Biochemist: The target is a Toprim domain-containing protein from Bacillales: MEFRRVLIVEGASDRQRLQKVLAEQVEIICTNGTVSPYRIEEMLMPYEDCELFVFFDADESGEKIRTLFKRAYPEAIHLYTERVYKQVETTPYRVLASILLAENFEIHPEFLL

The starting minibinder is: MTEAERLEALIARLKANPSPGNERKLQQAIVDYNRARKAQPKSPEYEAAADQRRRKKNKRRAAKGLPPLPPRQ

Backbone model:
């Protein structure tokens, strides 16, 4: 049995940017400012049997949310952009594609060229 | 040169020379690329990390009264 993979990001702009790079259908959930452990668990309850990938900004806001995920879902895989780019939304497509490819997501390889 | 690397080069050439025939070839090459990447053997380090994550997930599931997930394949 293959488990579905779910990406968790901060907002719709992050989701849109990742969707452009992905060559497969992936469920992408936006936290949209949710920073409560209870709300995070409620949001992710439908995805209990999924493999979780969190991809938050490389800033104070993103680190706060990551800390909550590390406590609530210690098995979750944390993806990081480079500090120089700060946000997922502003990370070059080539860099996003490389990050996703390293975790064996299907990507449009023209973004790696 | 791996199959994935060969397909990367093909994709670059097809992108550089657009035509209806090359568009069909490009779409197939993208499918083939991702298939070739997924077929590559995973390192022992990758497999060990995946096993560790499964164990952590099952520990969290047990604390919530849920059965463990099936073994990795």
């Amino acid at each position: 049995m293959e488990f579905r993979r779910v990406l968790i990001v901060e907002g719709a702009s992050d989701r849109q940017r990742l969707q452009k790079v992905l060559a497969e259908q992936v469920e992408i959930i936006c936290t949209n400012g949710t920073v409560s452990p209870y709300r995070i668990e409620e949001m992710l309850m439908p995805y209990e049997d999924c493999e979780l990938f969190v991809f938050f900004d490389a800033d104070e806001s993103g680190e706060k949310i990551r800390t909550l995920f590390k406590r609530a879902y210690p098995e979750a895989i944390h993806l990081y952009t480079e500090r120089v780019y700060k946000q997922v939304e502003t990370t070059p497509y080539r860099v996003l594609a490389s990050i996703l490819l390293a975790e064996n997501f299907e990507i449009h390889p023209e973004f790696l060229l | 040169m791996t199959e994935a690397e060969r397909l990367e080069a093909l994709i670059a050439r097809l992108k550089a020379n657009p035509s209806p025939g090359n568009e069909r070839k490009l779409q197939q090459a993208i499918v083939d690329y991702n298939r070739a990447r997924k077929a590559q053997p995973k390192s022992p380090e990758y497999e060990a990390a995946a096993d560790q994550r499964r164990r952590k997930k099952n520990k969290r599931r047990a604390a919530k009264g849920l059965p463990p997930l099936p073994p990795r394949q």

Structural biologist: All structures and outcomes here are computed predictions, with none measured experimentally.

Biochemist: The first step changes the binder with V31->K in helix 2 and K56->T, K57->F and R60->K in helix 3. What happens?

Structural biologist: This is predicted to diminish binding, so the start remains the template, the design we build on. Binder K57 and R60 originally form salt bridges with target E75, and K57 hydrogen-bonds to the target backbone at E48 and C50. Phenylalanine can do neither, a plausible cost, though the variant cannot be placed reliably.

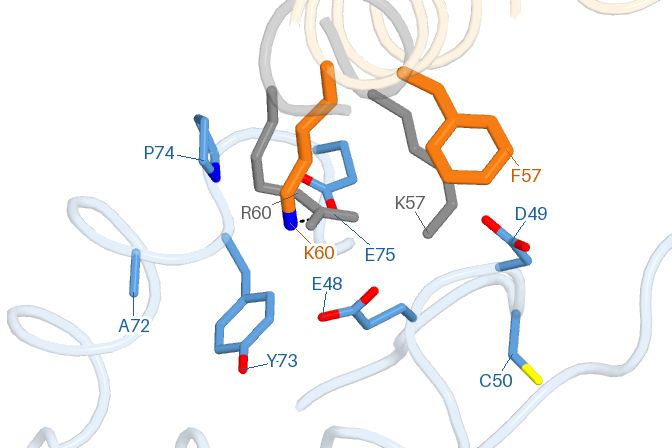
K57->F and R60->K near target E48, C50 and E75, with old side chains gray, new ones orange and target residues blue. Only one of the repeated predictions is pictured each time, with dashes for its possible hydrogen bonds; the text follows the consensus of the predictions, so the two can differ.

Biochemist: What about I11->M, K57->R, R60->H and L69->E?

Structural biologist: They are predicted to diminish binding greatly. In the template, I11 rests on target P109 and L69 on target F3. The new pose is uncertain, but glutamate seems a poor partner for that aromatic ring, and mostly neutral histidine a poor replacement for R60's charge.

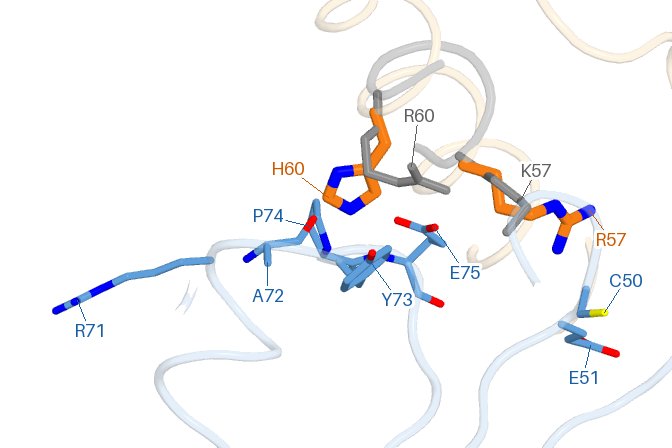
K57->R and R60->H overlaid on the template pose, near target C50, Y73 and E75.

Biochemist: And K15->V, R37->Y, Y46->F and K56->I?

Structural biologist: A large boost to binding is predicted, and this becomes the template. Binder I56 keeps lysine's contact with target E75 and adds P74, whose ring suits a nonpolar neighbor. Y37 still meets target L101, while V15 loses target E110 and F46 loses the hydrogen bond to target N104. Binder E8 also reaches target L113. No single change can take the credit.

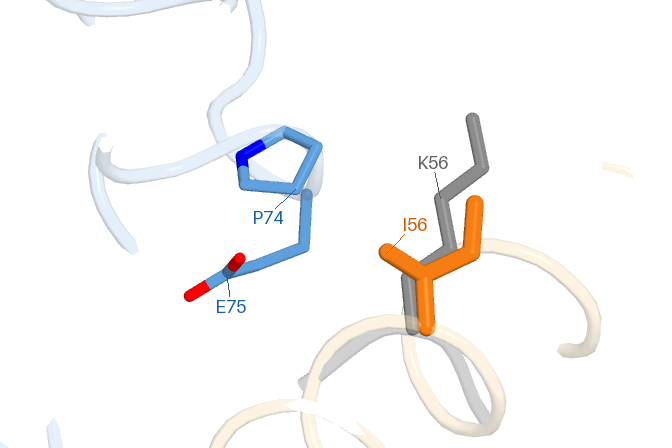
K56->I beside target P74 and E75.

Biochemist: How do T2->S, E8->L and Y37->R fare?

Structural biologist: Together they are predicted to boost binding, and all carry forward. In helix 1, L8 touches target P109 as well as L113, while binder I11 returns to P109 and A12 meets L113. Leucine plausibly suits this nonpolar patch better than glutamate. The restored R37 lies against target L101, and position 2 still has no lasting contact.

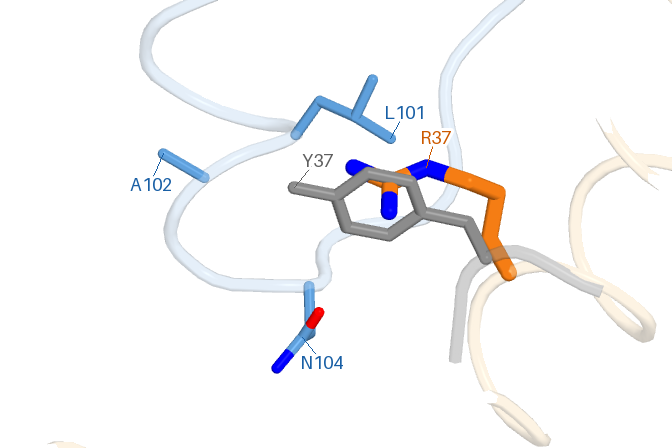
Y37->R near target L101, A102 and N104.

Biochemist: What does F46->Y do alone?

Structural biologist: Restoring this helix 3 tyrosine is predicted to boost binding, giving a new template. Either ring only grazes the target around N104, so local contacts do not explain the gain. Elsewhere, binder L69 regains contact with target F3.

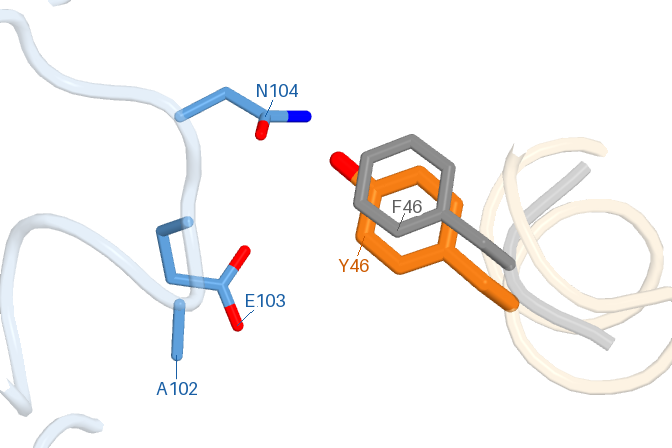
F46->Y near target A102, E103 and N104.

Biochemist: Suppose we take R37->A, R53->M and L69->R.

Structural biologist: That step is predicted to diminish binding sharply. In the template, R37 lies on target L101, R53 on target E75 and I77, and L69 on target F3. Alanine's short reach and a charge beside F3 could both hurt, but no dependable pose emerges to check this.

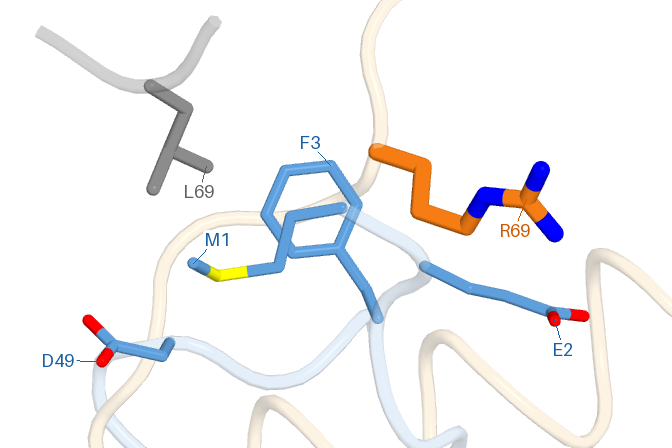
L69->R overlaid on the template pose, near target F3 and D49.

Biochemist: And R60->V by itself?

Structural biologist: It is predicted to diminish binding. Arginine reaches from helix 3 to form salt bridges with target E48 and E75 and touch Y73. Valine contacts target P74 instead, which apparently does not repay the lost charge pairing.

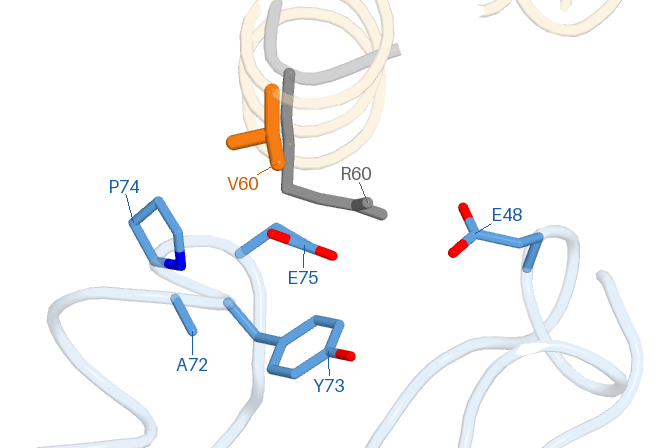
R60->V among target E48, Y73, P74 and E75.

Biochemist: What comes of I11->K, L26->I and R61->P?

Structural biologist: Predicted binding is greatly diminished, and the pose is unresolved. Lysine puts a charge where I11 meets target P109. Proline removes R61's salt bridges to target E48 and D49 and may distort helix 3. Binder L26 only brushes target E110 to begin with.

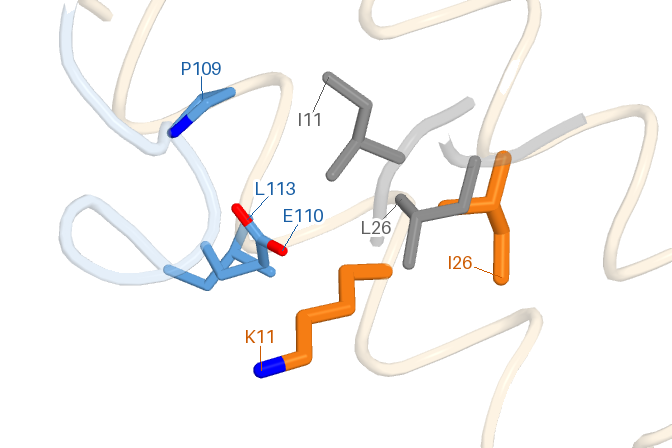
I11->K and L26->I overlaid on the template pose, near target P109, E110 and L113.

Biochemist: How about Y33->L, in helix 2?

Structural biologist: This change is predicted to diminish binding. Tyrosine sits against target P109 and L112, whereas leucine meets target L101. The binder shifts, and its L8 and I11 leave P109, suggesting that the large ring helps hold helix 1 in position too.

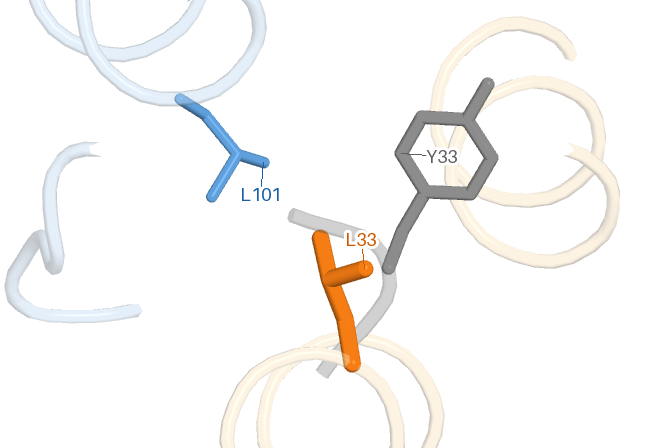
Y33->L near target L101, with the old binder overlaid on the new pose.

Biochemist: What of K38->R, R53->V, K64->T and L69->F?

Structural biologist: They are expected to diminish binding severely. Template K38 pairs with target E106, and K64 with target E48. Arginine keeps its position's charge, but threonine does not, and the other changes alter side chains facing target I77 and F3. Without a trustworthy pose, the cause stays open.

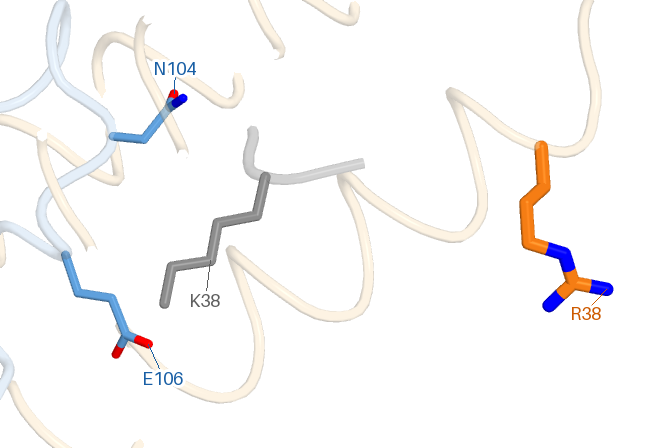
K38->R overlaid on the template pose, near target N104 and E106.

Biochemist: And Y33->V, R54->P and L69->F?

Structural biologist: The combination is predicted to diminish binding greatly. V33 loses tyrosine's contacts, and binder L8 and I11 again leave target P109. P54 gives up arginine's contact with target F3 and may disrupt helix 3. F69 does reach target F3 and D49, but its own effect is unclear.

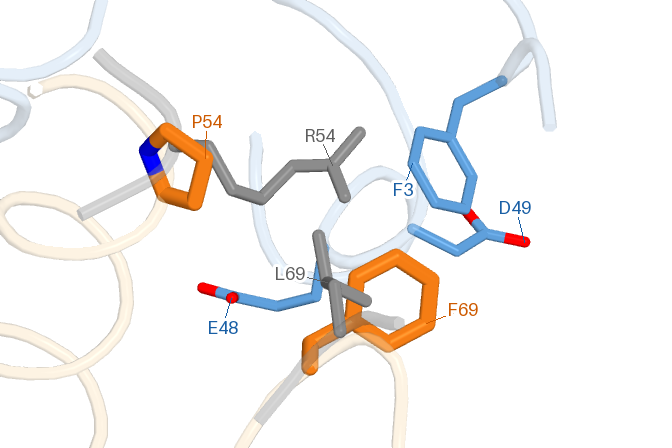
L69->F and R54->P near target F3, E48 and D49.

Biochemist: What if helix 3 takes R53->L, K57->N and R61->L?

Structural biologist: Binding is predicted to diminish steeply, with no reliable placement. These changes strip positive charge from a helix facing target E48, D49 and E75. Losing the salt bridges of binder K57 and R61 probably contributes.

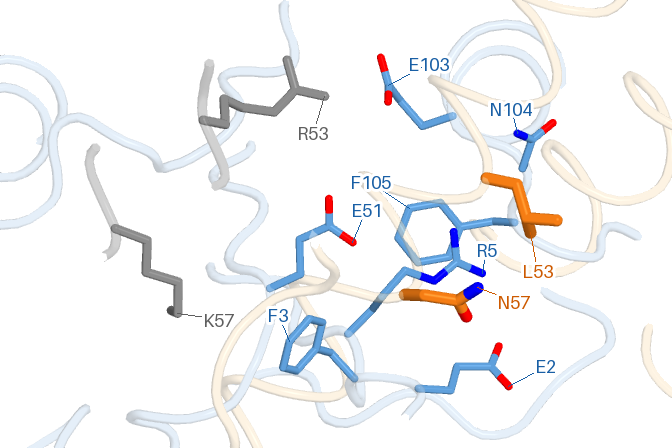
K57->N and R53->L overlaid on the template pose, with target F3, R5 and E51.

Biochemist: How does the step with A12->G, Y46->R and R53->V go?

Structural biologist: It is predicted to diminish binding substantially. G12 barely reaches target L113, and R46 stays peripheral, like tyrosine. V53 trades target I77 for F3, while binder R54 and L69 lose F3. Glycine and valine also favor helices less than the residues they replace, which may add to the cost.

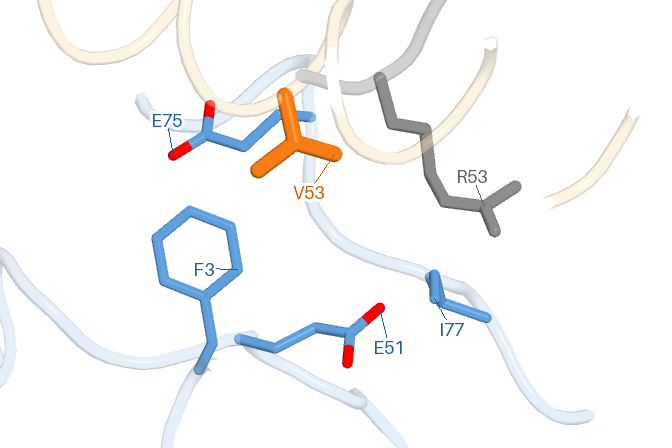
R53->V among target F3, E75 and I77.

Biochemist: And V15->I, I30->V, R53->V and L69->Y?

Structural biologist: These greatly diminish predicted binding. Binder position 15 moves from target L113 to E110, while V30 keeps target P109 but loses E110. V53 again swaps target I77 for F3. Y69 adds a hydrogen bond to the backbone of target E48, but binder R60 loses its salt bridge there, so new contacts need not mean a better interface.

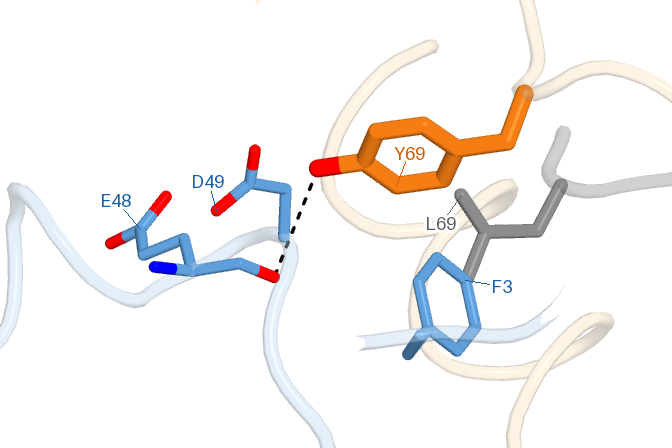
L69->Y near target F3, E48 and D49.

Biochemist: What does L66->N do, in the loop after helix 3?

Structural biologist: It is predicted to diminish binding. Leucine leans on target E48, while asparagine finds no stable partner. Binder K64 also loses its salt bridge to E48, and L69 leaves target F3, so leucine may steady this whole stretch.

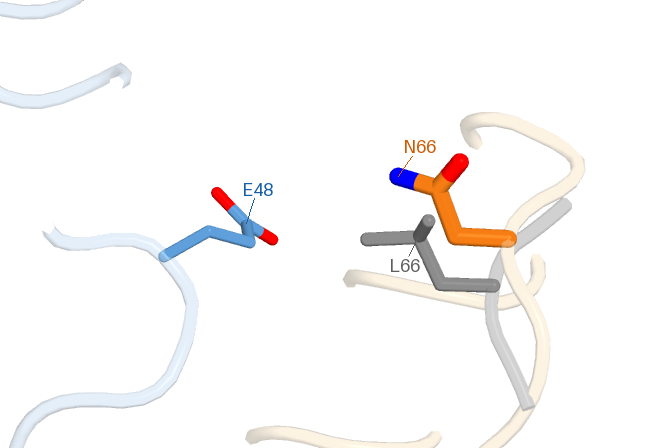
L66->N beside target E48.

Biochemist: What about N34->H, R54->I, R61->N and L69->I?

Structural biologist: They are predicted to diminish binding heavily, and the binder adopts a different pose. N34 in helix 2 hydrogen-bonds to the backbone of target I107, whereas H34 bonds to target N104. The other changed positions lose their hold on target F3, E48 and D49. Any of these losses could contribute.

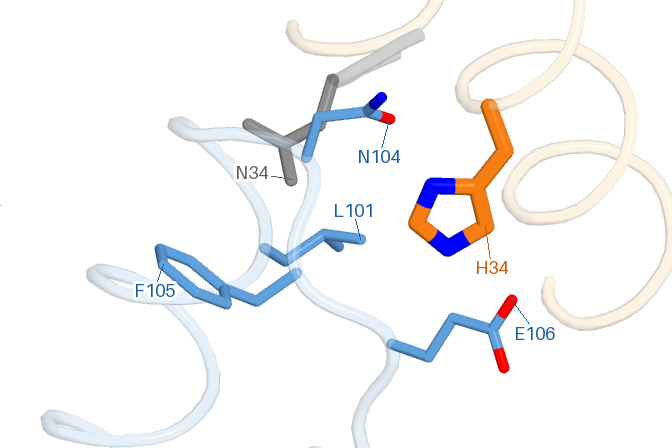
N34->H near target N104 and E106, with the old binder overlaid on the new pose.

Biochemist: Which design ranks best overall?

Structural biologist: The template from the F46->Y step, which is predicted to bind far better than the start. With R37 and Y46 restored, its net changes are T2->S, E8->L, K15->V and K56->I.

Its sequence is: MSEAERLLALIARLVANPSPGNERKLQQAIVDYNRARKAQPKSPEYEAAADQRRRIKNKRRAAKGLPPLPPRQ

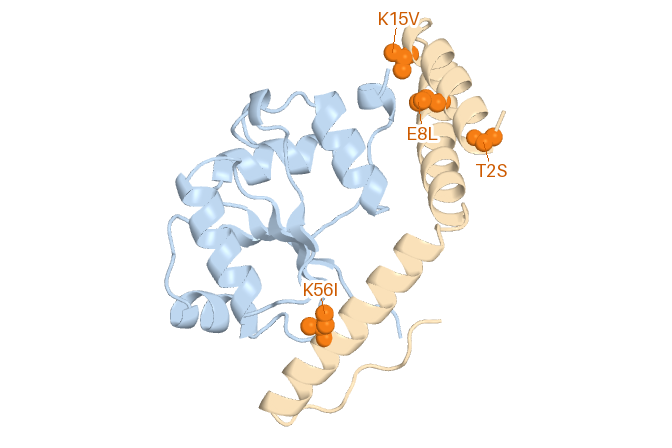
The final complex, with the target pale blue, the binder pale orange and side chains that differ from the start as orange spheres.

Biochemist: So what does this target want from a binder?

Structural biologist: The predictions favor nonpolar cover for target P109, L112 and L113, supplied by binder L8, I11, A12, V15, I30 and the ring of Y33. Nearby, binder N34 bonds to the target backbone, R37 lies on target L101, and K38 pairs with target E106.

Facing the target's acidic E48, D49 and E75, they favor long, positive side chains at binder positions 57, 60, 61 and 64. Around these, I56 covers target P74, R53 reaches target I77, L66 rests on target E48, and R54, L69 and P70 gather around target F3.

Single changes support Y33 over leucine, Y46 over phenylalanine, R60 over valine and L66 over asparagine. Less directly, the combined changes argue against prolines or lost positive charge in helix 3, and against charged side chains at binder positions 11 and 69.